Substitutions in a helical minibinder against a transcriptional regulator

The target is a transcriptional regulator, or possibly one domain of it, with this sequence: MTKKRSVKEHSKPAEHRSHTTSGRKATGVDPKIKASNLRRLRLIEGQVRGLHRMVEEDRYCADIITQVSAVQQALRSVARALMSNHLTHCATQAIRTGSPKQQQAMYDELLELIYKNAH

The site lies mainly on helices in the target's C-terminal portion and extends to the end of the chain. The binder has 68 residues and meets it with two helices, starting from this sequence: SKEEKIKEAIDLLVDFMYSMIDLMQEAREEAEALGLEEEAEEEIMERLERIAERRLRGYFDELHAVLQ

Backbone model:
């Protein structure tokens, strides 16, 4: 009688996402807004690589901070476009076809987004 | 057109949301610079939330009206 004594390591593929609400997918994504935001994000990627070089090269602090501010503004433009798409599709649908309860839930979500992002 | 009015109402709502986020962030920074106690800072932020709630209702009601 032979017993299996090896312990198999049950490892899932490495999870590079945790502690997020990822997994929800948007409905009604405007393809033009998506394409624009992907282009903006690609440009932002380059700006962040530029910041990395500025830090490596010991660039003047004020110059780095100015570039950080530029990246923050660029990310805000992406967020505004996402919010506009969200409101155009999801909120419009809730207002036109939703119950009063669904409309209140959308209002509450908008208020929570303001509070959550205001730090 | 009706579509243009809907877009305008959405743009105003988005602009308000980001203006209010900026205002609340700036208010928090000012409270810290002044050395306010955490309780005083939280009271200021709570009052700003009440203002945001009132204003957001106005923008949401306008969007609702345009969509009817």
């Amino acid at each position: 009688m032979t017993k299996k004594r090896s312990v198999k390591e049950h490892s899932k593929p490495a999870e590079h996402r945790s502690h997020t609400t990822s997994g929800r997918k948007a409905t009604g994504v405007d393809p033009k807004i998506k394409a624009s935001n992907l282009r903006r994000l690609r440009l932002i990627e380059g700006q962040v690589r530029g910041l990395h070089r500025m830090v490596e090269e010991d660039r003047y602090c004020a110059d780095i901070i100015t570039q950080v501010s530029a990246v923050q503004q660029a990310l805000r433009s992406v967020a505004r476009a996402l919010m506009s798409n969200h409101l155009t599709h999801c909120a419009t649908q809730a207002i036109r076809t939703g119950s009063p309860k669904q409309q209140q839930a959308m209002y509450d979500e908008l208020l929570e987004l303001i509070y959550k992002n205001a730090h | 057109s009706k579509e243009e009015k809907i877009k305008e109402a959405i743009d105003l709502l988005v602009d308000f949301m980001y203006s209010m986020i900026d205002l609340m962030q700036e208010a928090r920074e000012e409270a810290e610079a002044l050395g306010l106690e955490e309780e005083a800072e939280e009271e200021i932020m709570e009052r700003l939330e009440r203002i945001a709630e009132r204003r957001l209702r106005g923008y949401f009601d306008e969007l609702h009206a345009v969509l009817q």

Every structure and binding outcome here is computed, and none is measured. Each mutant is made from the best design so far and compared with it. Substituted positions belong to the binder, and the residues they touch belong to the target.

Leu56Trp changes a second-helix leucine that rests against the target's Tyr107, Leu110, Leu111 and Ile114. It is predicted to be harmful. The mutant has no reliable modelled placement, perhaps because tryptophan is too bulky for this hydrophobic patch.

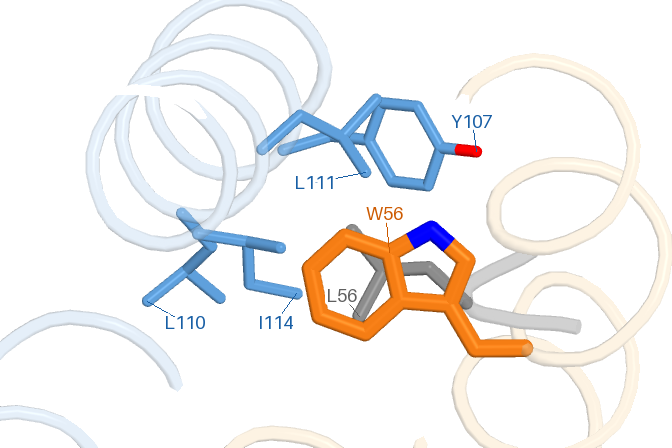
Leu56Trp, with the old side chain in gray, the new one in orange, and target Tyr107, Leu110, Leu111 and Ile114 in blue. Each close-up shows one of several predicted models, with close polar atoms joined by dashes; the text goes by what most predictions agree on, which may be fewer bonds.

Farther along that helix, His64Arg replaces a histidine that touches Ile95 and hydrogen bonds to Gln103. The prediction is that it is harmless, with no gain, so histidine stays. Arginine preserves both interactions, which probably explains the tie.

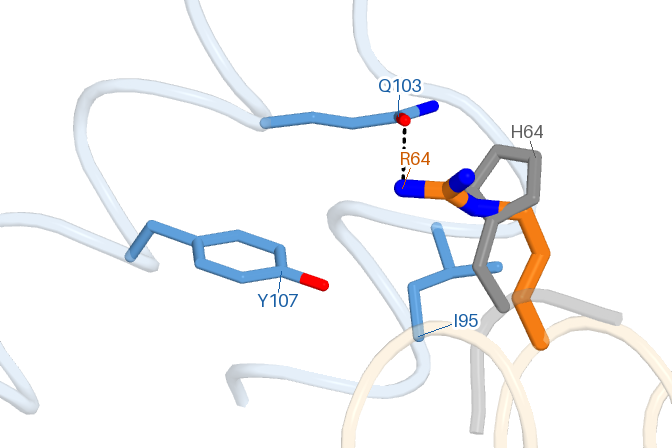
His64Arg beside target Ile95, Gln103 and Tyr107.

Leu56Met returns to the leucine lying on Tyr107, Leu110, Leu111 and Ile114. This substitution is predicted to be harmless and is not kept. Methionine loses Tyr107 but retains the rest, suggesting that a flexible chain near leucine's size fits.

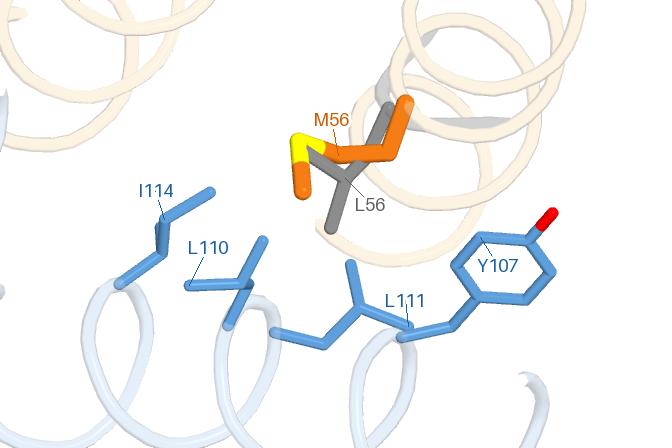
Leu56Met among target Tyr107, Leu110, Leu111 and Ile114.

In the first helix, Gln25Ser shortens a glutamine that hydrogen bonds to the Asn117 backbone and touches Ala118. It is predicted to be helpful and is carried forward. Serine instead contacts the terminal His119 and bonds to its backbone. A small polar side chain may let the target's tail settle more comfortably.

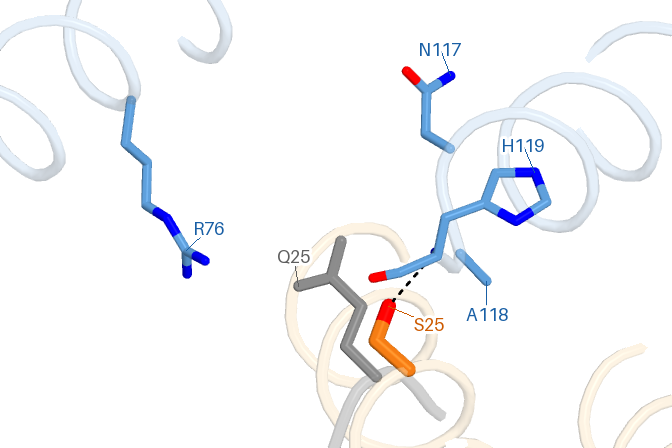
Gln25Ser with target Arg76, Asn117, Ala118 and His119.

Leu67Val trims a residue near the binder's C-terminus that meets Thr92, Ile95 and Arg96. Predicted to be helpful, it joins Gln25Ser in the best design so far. Valine touches the same residues, so the contacts do not explain the gain.

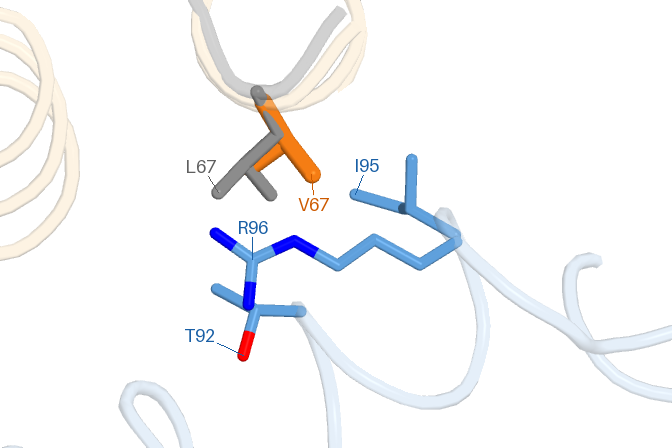
Leu67Val beside target Thr92, Ile95 and Arg96.

His64Lys swaps out the histidine that lies against Ile95 and bonds to Gln103. The change is predicted to be harmless but is not adopted. Lysine keeps Ile95 and drops the hydrogen bond, which suggests that the bond contributes little.

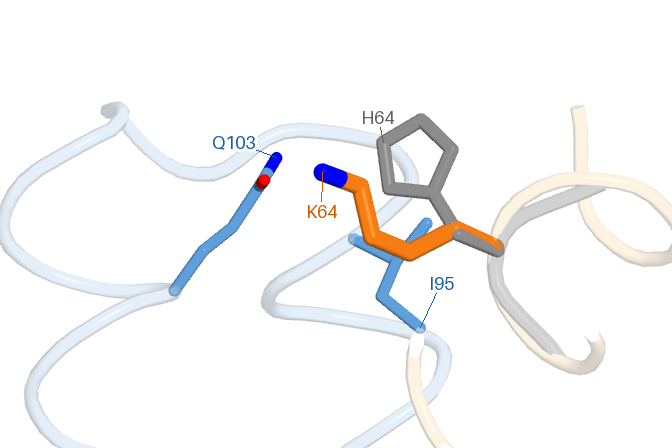
His64Lys with target Ile95 and Gln103.

Arg57Glu reverses the charge of a second-helix residue resting on Tyr107. This mutant is predicted to be harmful. Glutamate still touches Tyr107, so the contacts leave the cause open, although altered electrostatics could contribute.

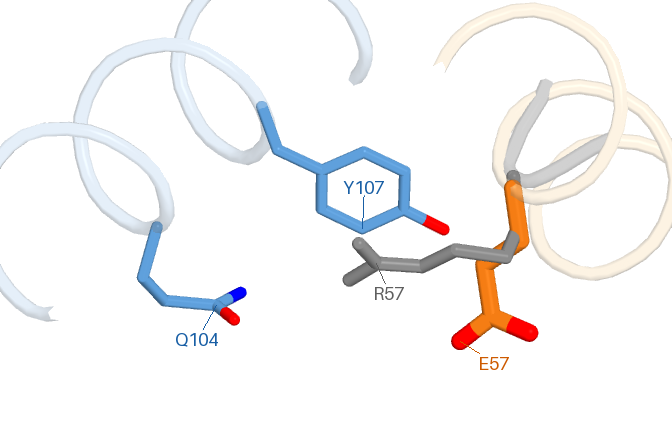
Arg57Glu near target Gln104 and Tyr107.

Asp22Phe puts an aromatic ring where a first-helix aspartate forms a salt bridge with Arg76. The predicted effect is harmful. Phenylalanine finds no consistent partner, and the binder's Tyr18 also loses Arg76. Trading a charge pair for an unused hydrophobic group is the likely cost.

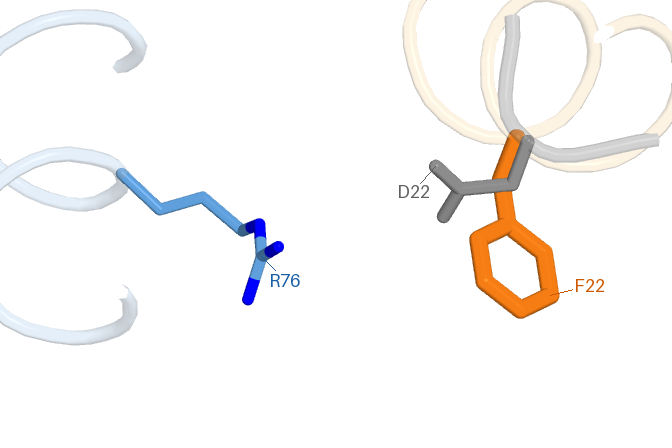
Asp22Phe beside target Arg76.

Phe60Tyr adds a hydroxyl to a second-helix ring that contacts Ile95 and Tyr107. It is predicted to be harmless, and phenylalanine remains. Tyrosine also reaches Met106 and Leu110 and bonds to the Gln103 backbone, so extra contacts need not mean a better design.

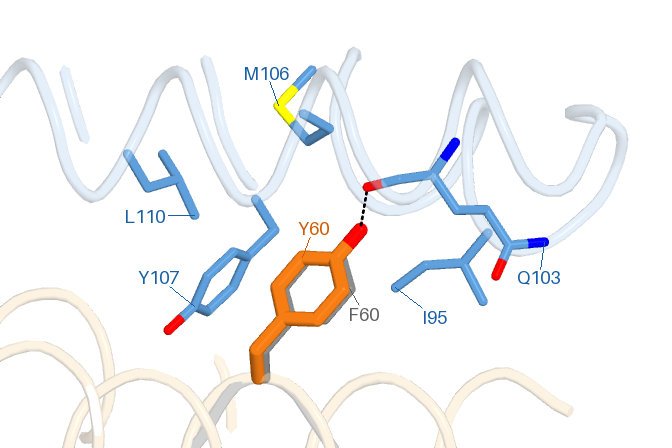
Phe60Tyr among target Ile95, Gln103, Met106, Tyr107 and Leu110.

Arg28Glu alters a first-helix arginine that lies against His119 and bonds to its backbone. This reversal is predicted to be harmful. Glutamate only grazes Ala118 and His119. It cannot donate arginine's hydrogen bond, and the target's terminal carboxylate may repel it.

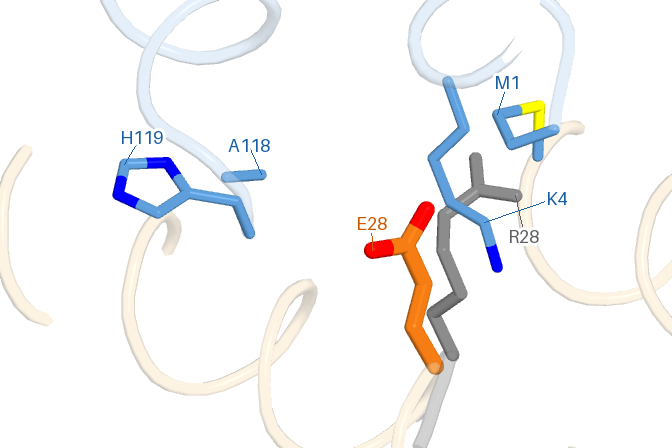
Arg28Glu with target Met1, Lys4, Ala118 and His119.

Ser25His enlarges the serine that touches His119 and bonds to its backbone. The substitution is predicted to be harmful. Histidine contacts Ala118 and His119 and bonds to the backbones of Asn117 and Ala118, while the binder's Arg28 loses His119. Like the original glutamine, it may hold the tail in a less favorable position.

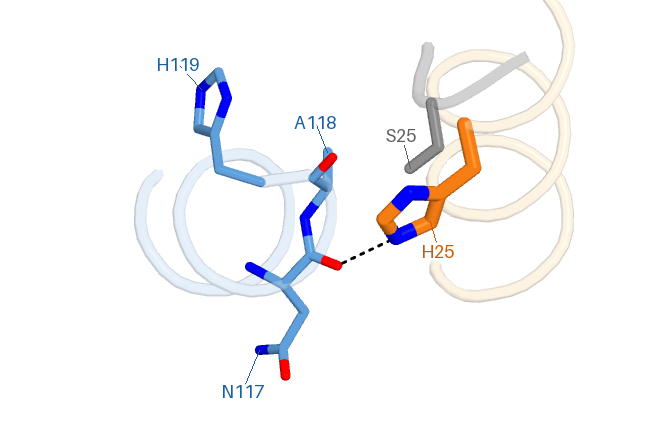
Ser25His beside target Asn117, Ala118 and His119.

Tyr18Trp exchanges a first-helix ring lying across Arg76, Ala79, Arg80 and Met83. Predicted to be harmless, it leaves the best design so far unchanged. Tryptophan covers the same residues, so this surface seems to accept a larger ring without rewarding it.

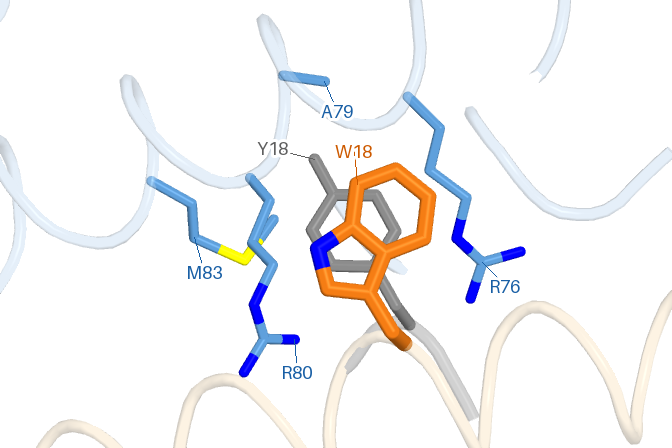
Tyr18Trp against target Arg76, Ala79, Arg80 and Met83.

Leu13Trp replaces a first-helix leucine that contacts Leu87. It is predicted to be very helpful and is carried forward. Tryptophan keeps Leu87 and extends to Ala91, Met106 and Leu110, probably filling hydrophobic space between target helices. The gain comes even though the binder's Asp22 loses its salt bridge to Arg76.

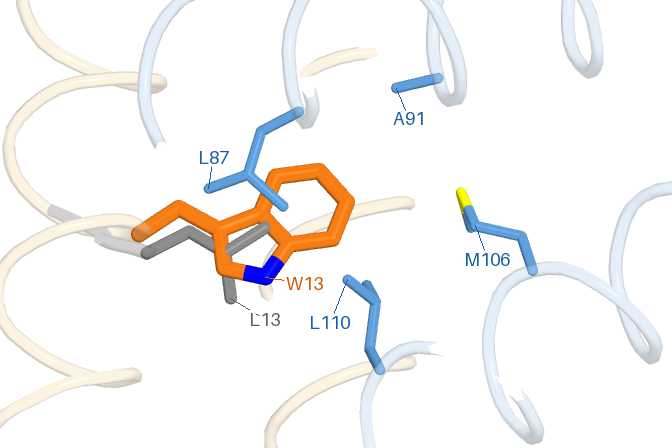
Leu13Trp among target Leu87, Ala91, Met106 and Leu110.

With Trp13 in the binder, Phe60Tyr now alters a ring touching Ala91, Ala94, Ile95, Gln103, Met106 and Tyr107. Again it is predicted to be harmless and is not retained. Tyrosine keeps all but Ala91, suggesting that the ring matters more than the hydroxyl.

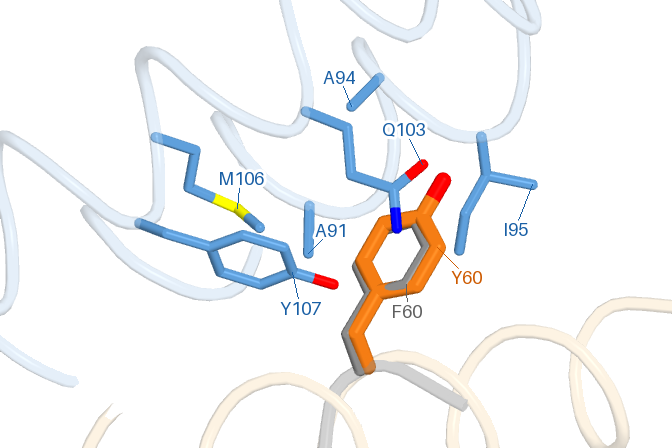
Phe60Tyr with target Ala91, Ala94, Ile95, Gln103, Met106 and Tyr107.

Tyr18Phe removes the hydroxyl from a tyrosine that bonds to the Ala79 backbone and covers Ala79, Arg80 and Met83. The removal is predicted to be harmless, and tyrosine stays. Phenylalanine keeps the packing, and the binder's Asp22 regains Arg76, so the hydrogen bond appears dispensable or compensated.

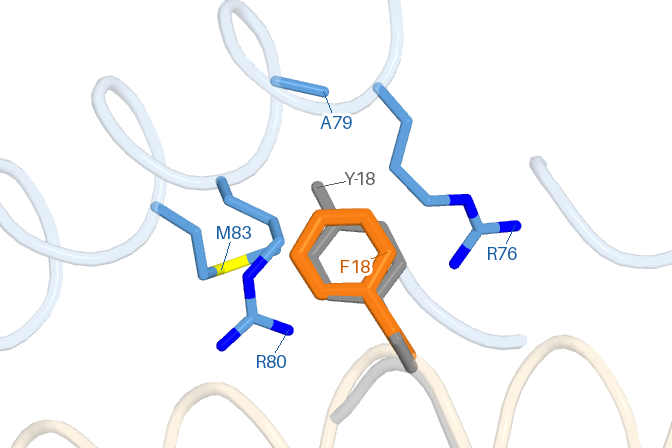
Tyr18Phe against target Arg76, Ala79, Arg80 and Met83.

Val14Tyr changes a first-helix valine seated against Arg80, Met83 and Ser84. It is predicted to be very harmful. No dependable arrangement of the complex emerges, plausibly because the helices approach too closely here to admit a ring.

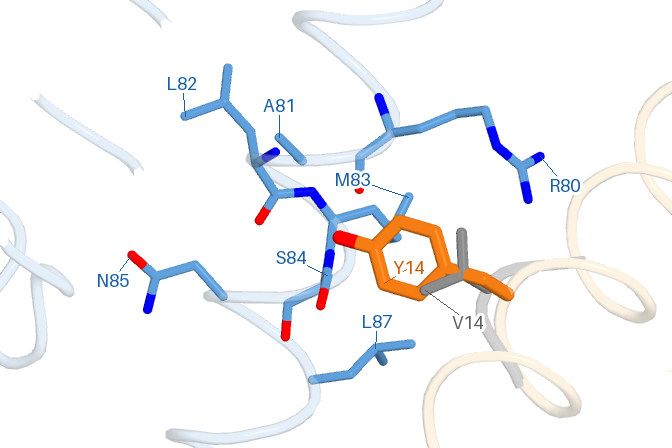
Val14Tyr laid onto the earlier design's pose, with target Arg80, Ala81, Leu82, Met83, Ser84, Asn85 and Leu87.

Glu42Gln neutralizes a second-helix glutamate touching Lys4 in the target's N-terminal loop. This mutant is predicted to be harmless and is set aside. Glutamine makes no lasting target contact, so the Lys4 interaction probably matters little.

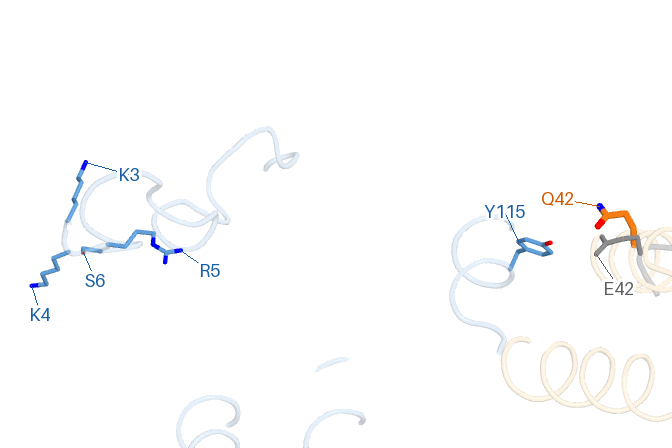
Glu42Gln near target Lys3, Lys4, Arg5, Ser6 and Tyr115.

Trp13Ile replaces the ring spanning Leu87, Ala91, Met106 and Leu110. The predicted effect is very harmful. Isoleucine, like leucine, reaches only Leu87, and the return of the binder's Asp22 salt bridge does not compensate. Hydrophobicity without reach appears insufficient here.

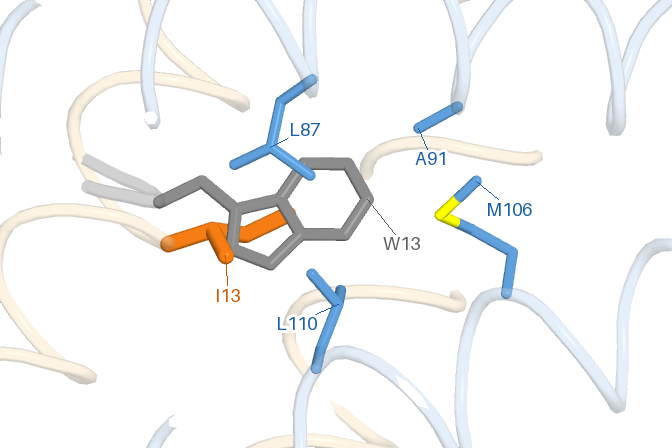
Trp13Ile among target Leu87, Ala91, Met106 and Leu110.

Met17Tyr changes a first-helix methionine nestled against Met83, Leu110 and Ile114. It is predicted to be harmful. Tyrosine trades Leu110 for Leu113, while the binder's Val14 loses Arg80 and its Tyr18 loses Ala79. The rigid ring may nudge this stretch of helix away from the target.

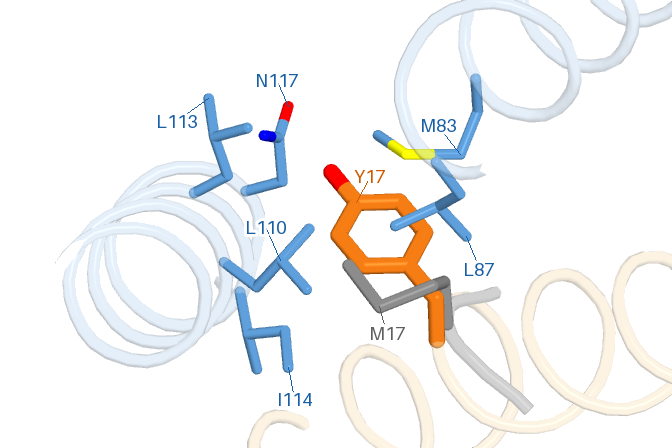
Met17Tyr with target Met83, Leu87, Leu110, Leu113, Ile114 and Asn117.

The best design overall is Leu13Trp + Gln25Ser + Leu67Val, which ranks far above the start and has a confidently predicted interface: SKEEKIKEAIDLWVDFMYSMIDLMSEAREEAEALGLEEEAEEEIMERLERIAERRLRGYFDELHAVVQ

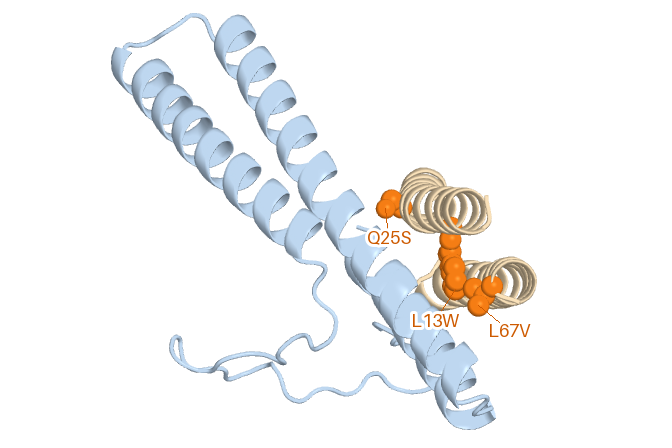
The whole final complex, with the target in pale blue, the binder in pale orange, and side chains that differ from the start as orange spheres.

Against this target, the predictions favor a hydrophobic interface with carefully sized side chains. On the binder's first helix, that means tryptophan at 13 to reach between target helices, compact valine at 14, flexible methionine at 17 and an aromatic ring at 18. On its second, they favor leucine or methionine at 56, phenylalanine or tyrosine at 60, and valine over leucine at 67.

Around that core, they favor small polar Ser25 and positively charged Arg28 facing the target's tail, with the binder's Asp22 and Arg57 retained, while positions 42 and 64 tolerate the polar alternatives tried. They disfavor bulky rings at 14, 17 and 56, a smaller aliphatic residue at 13, phenylalanine at 22, larger residues at 25, and charge reversal at 28 or 57.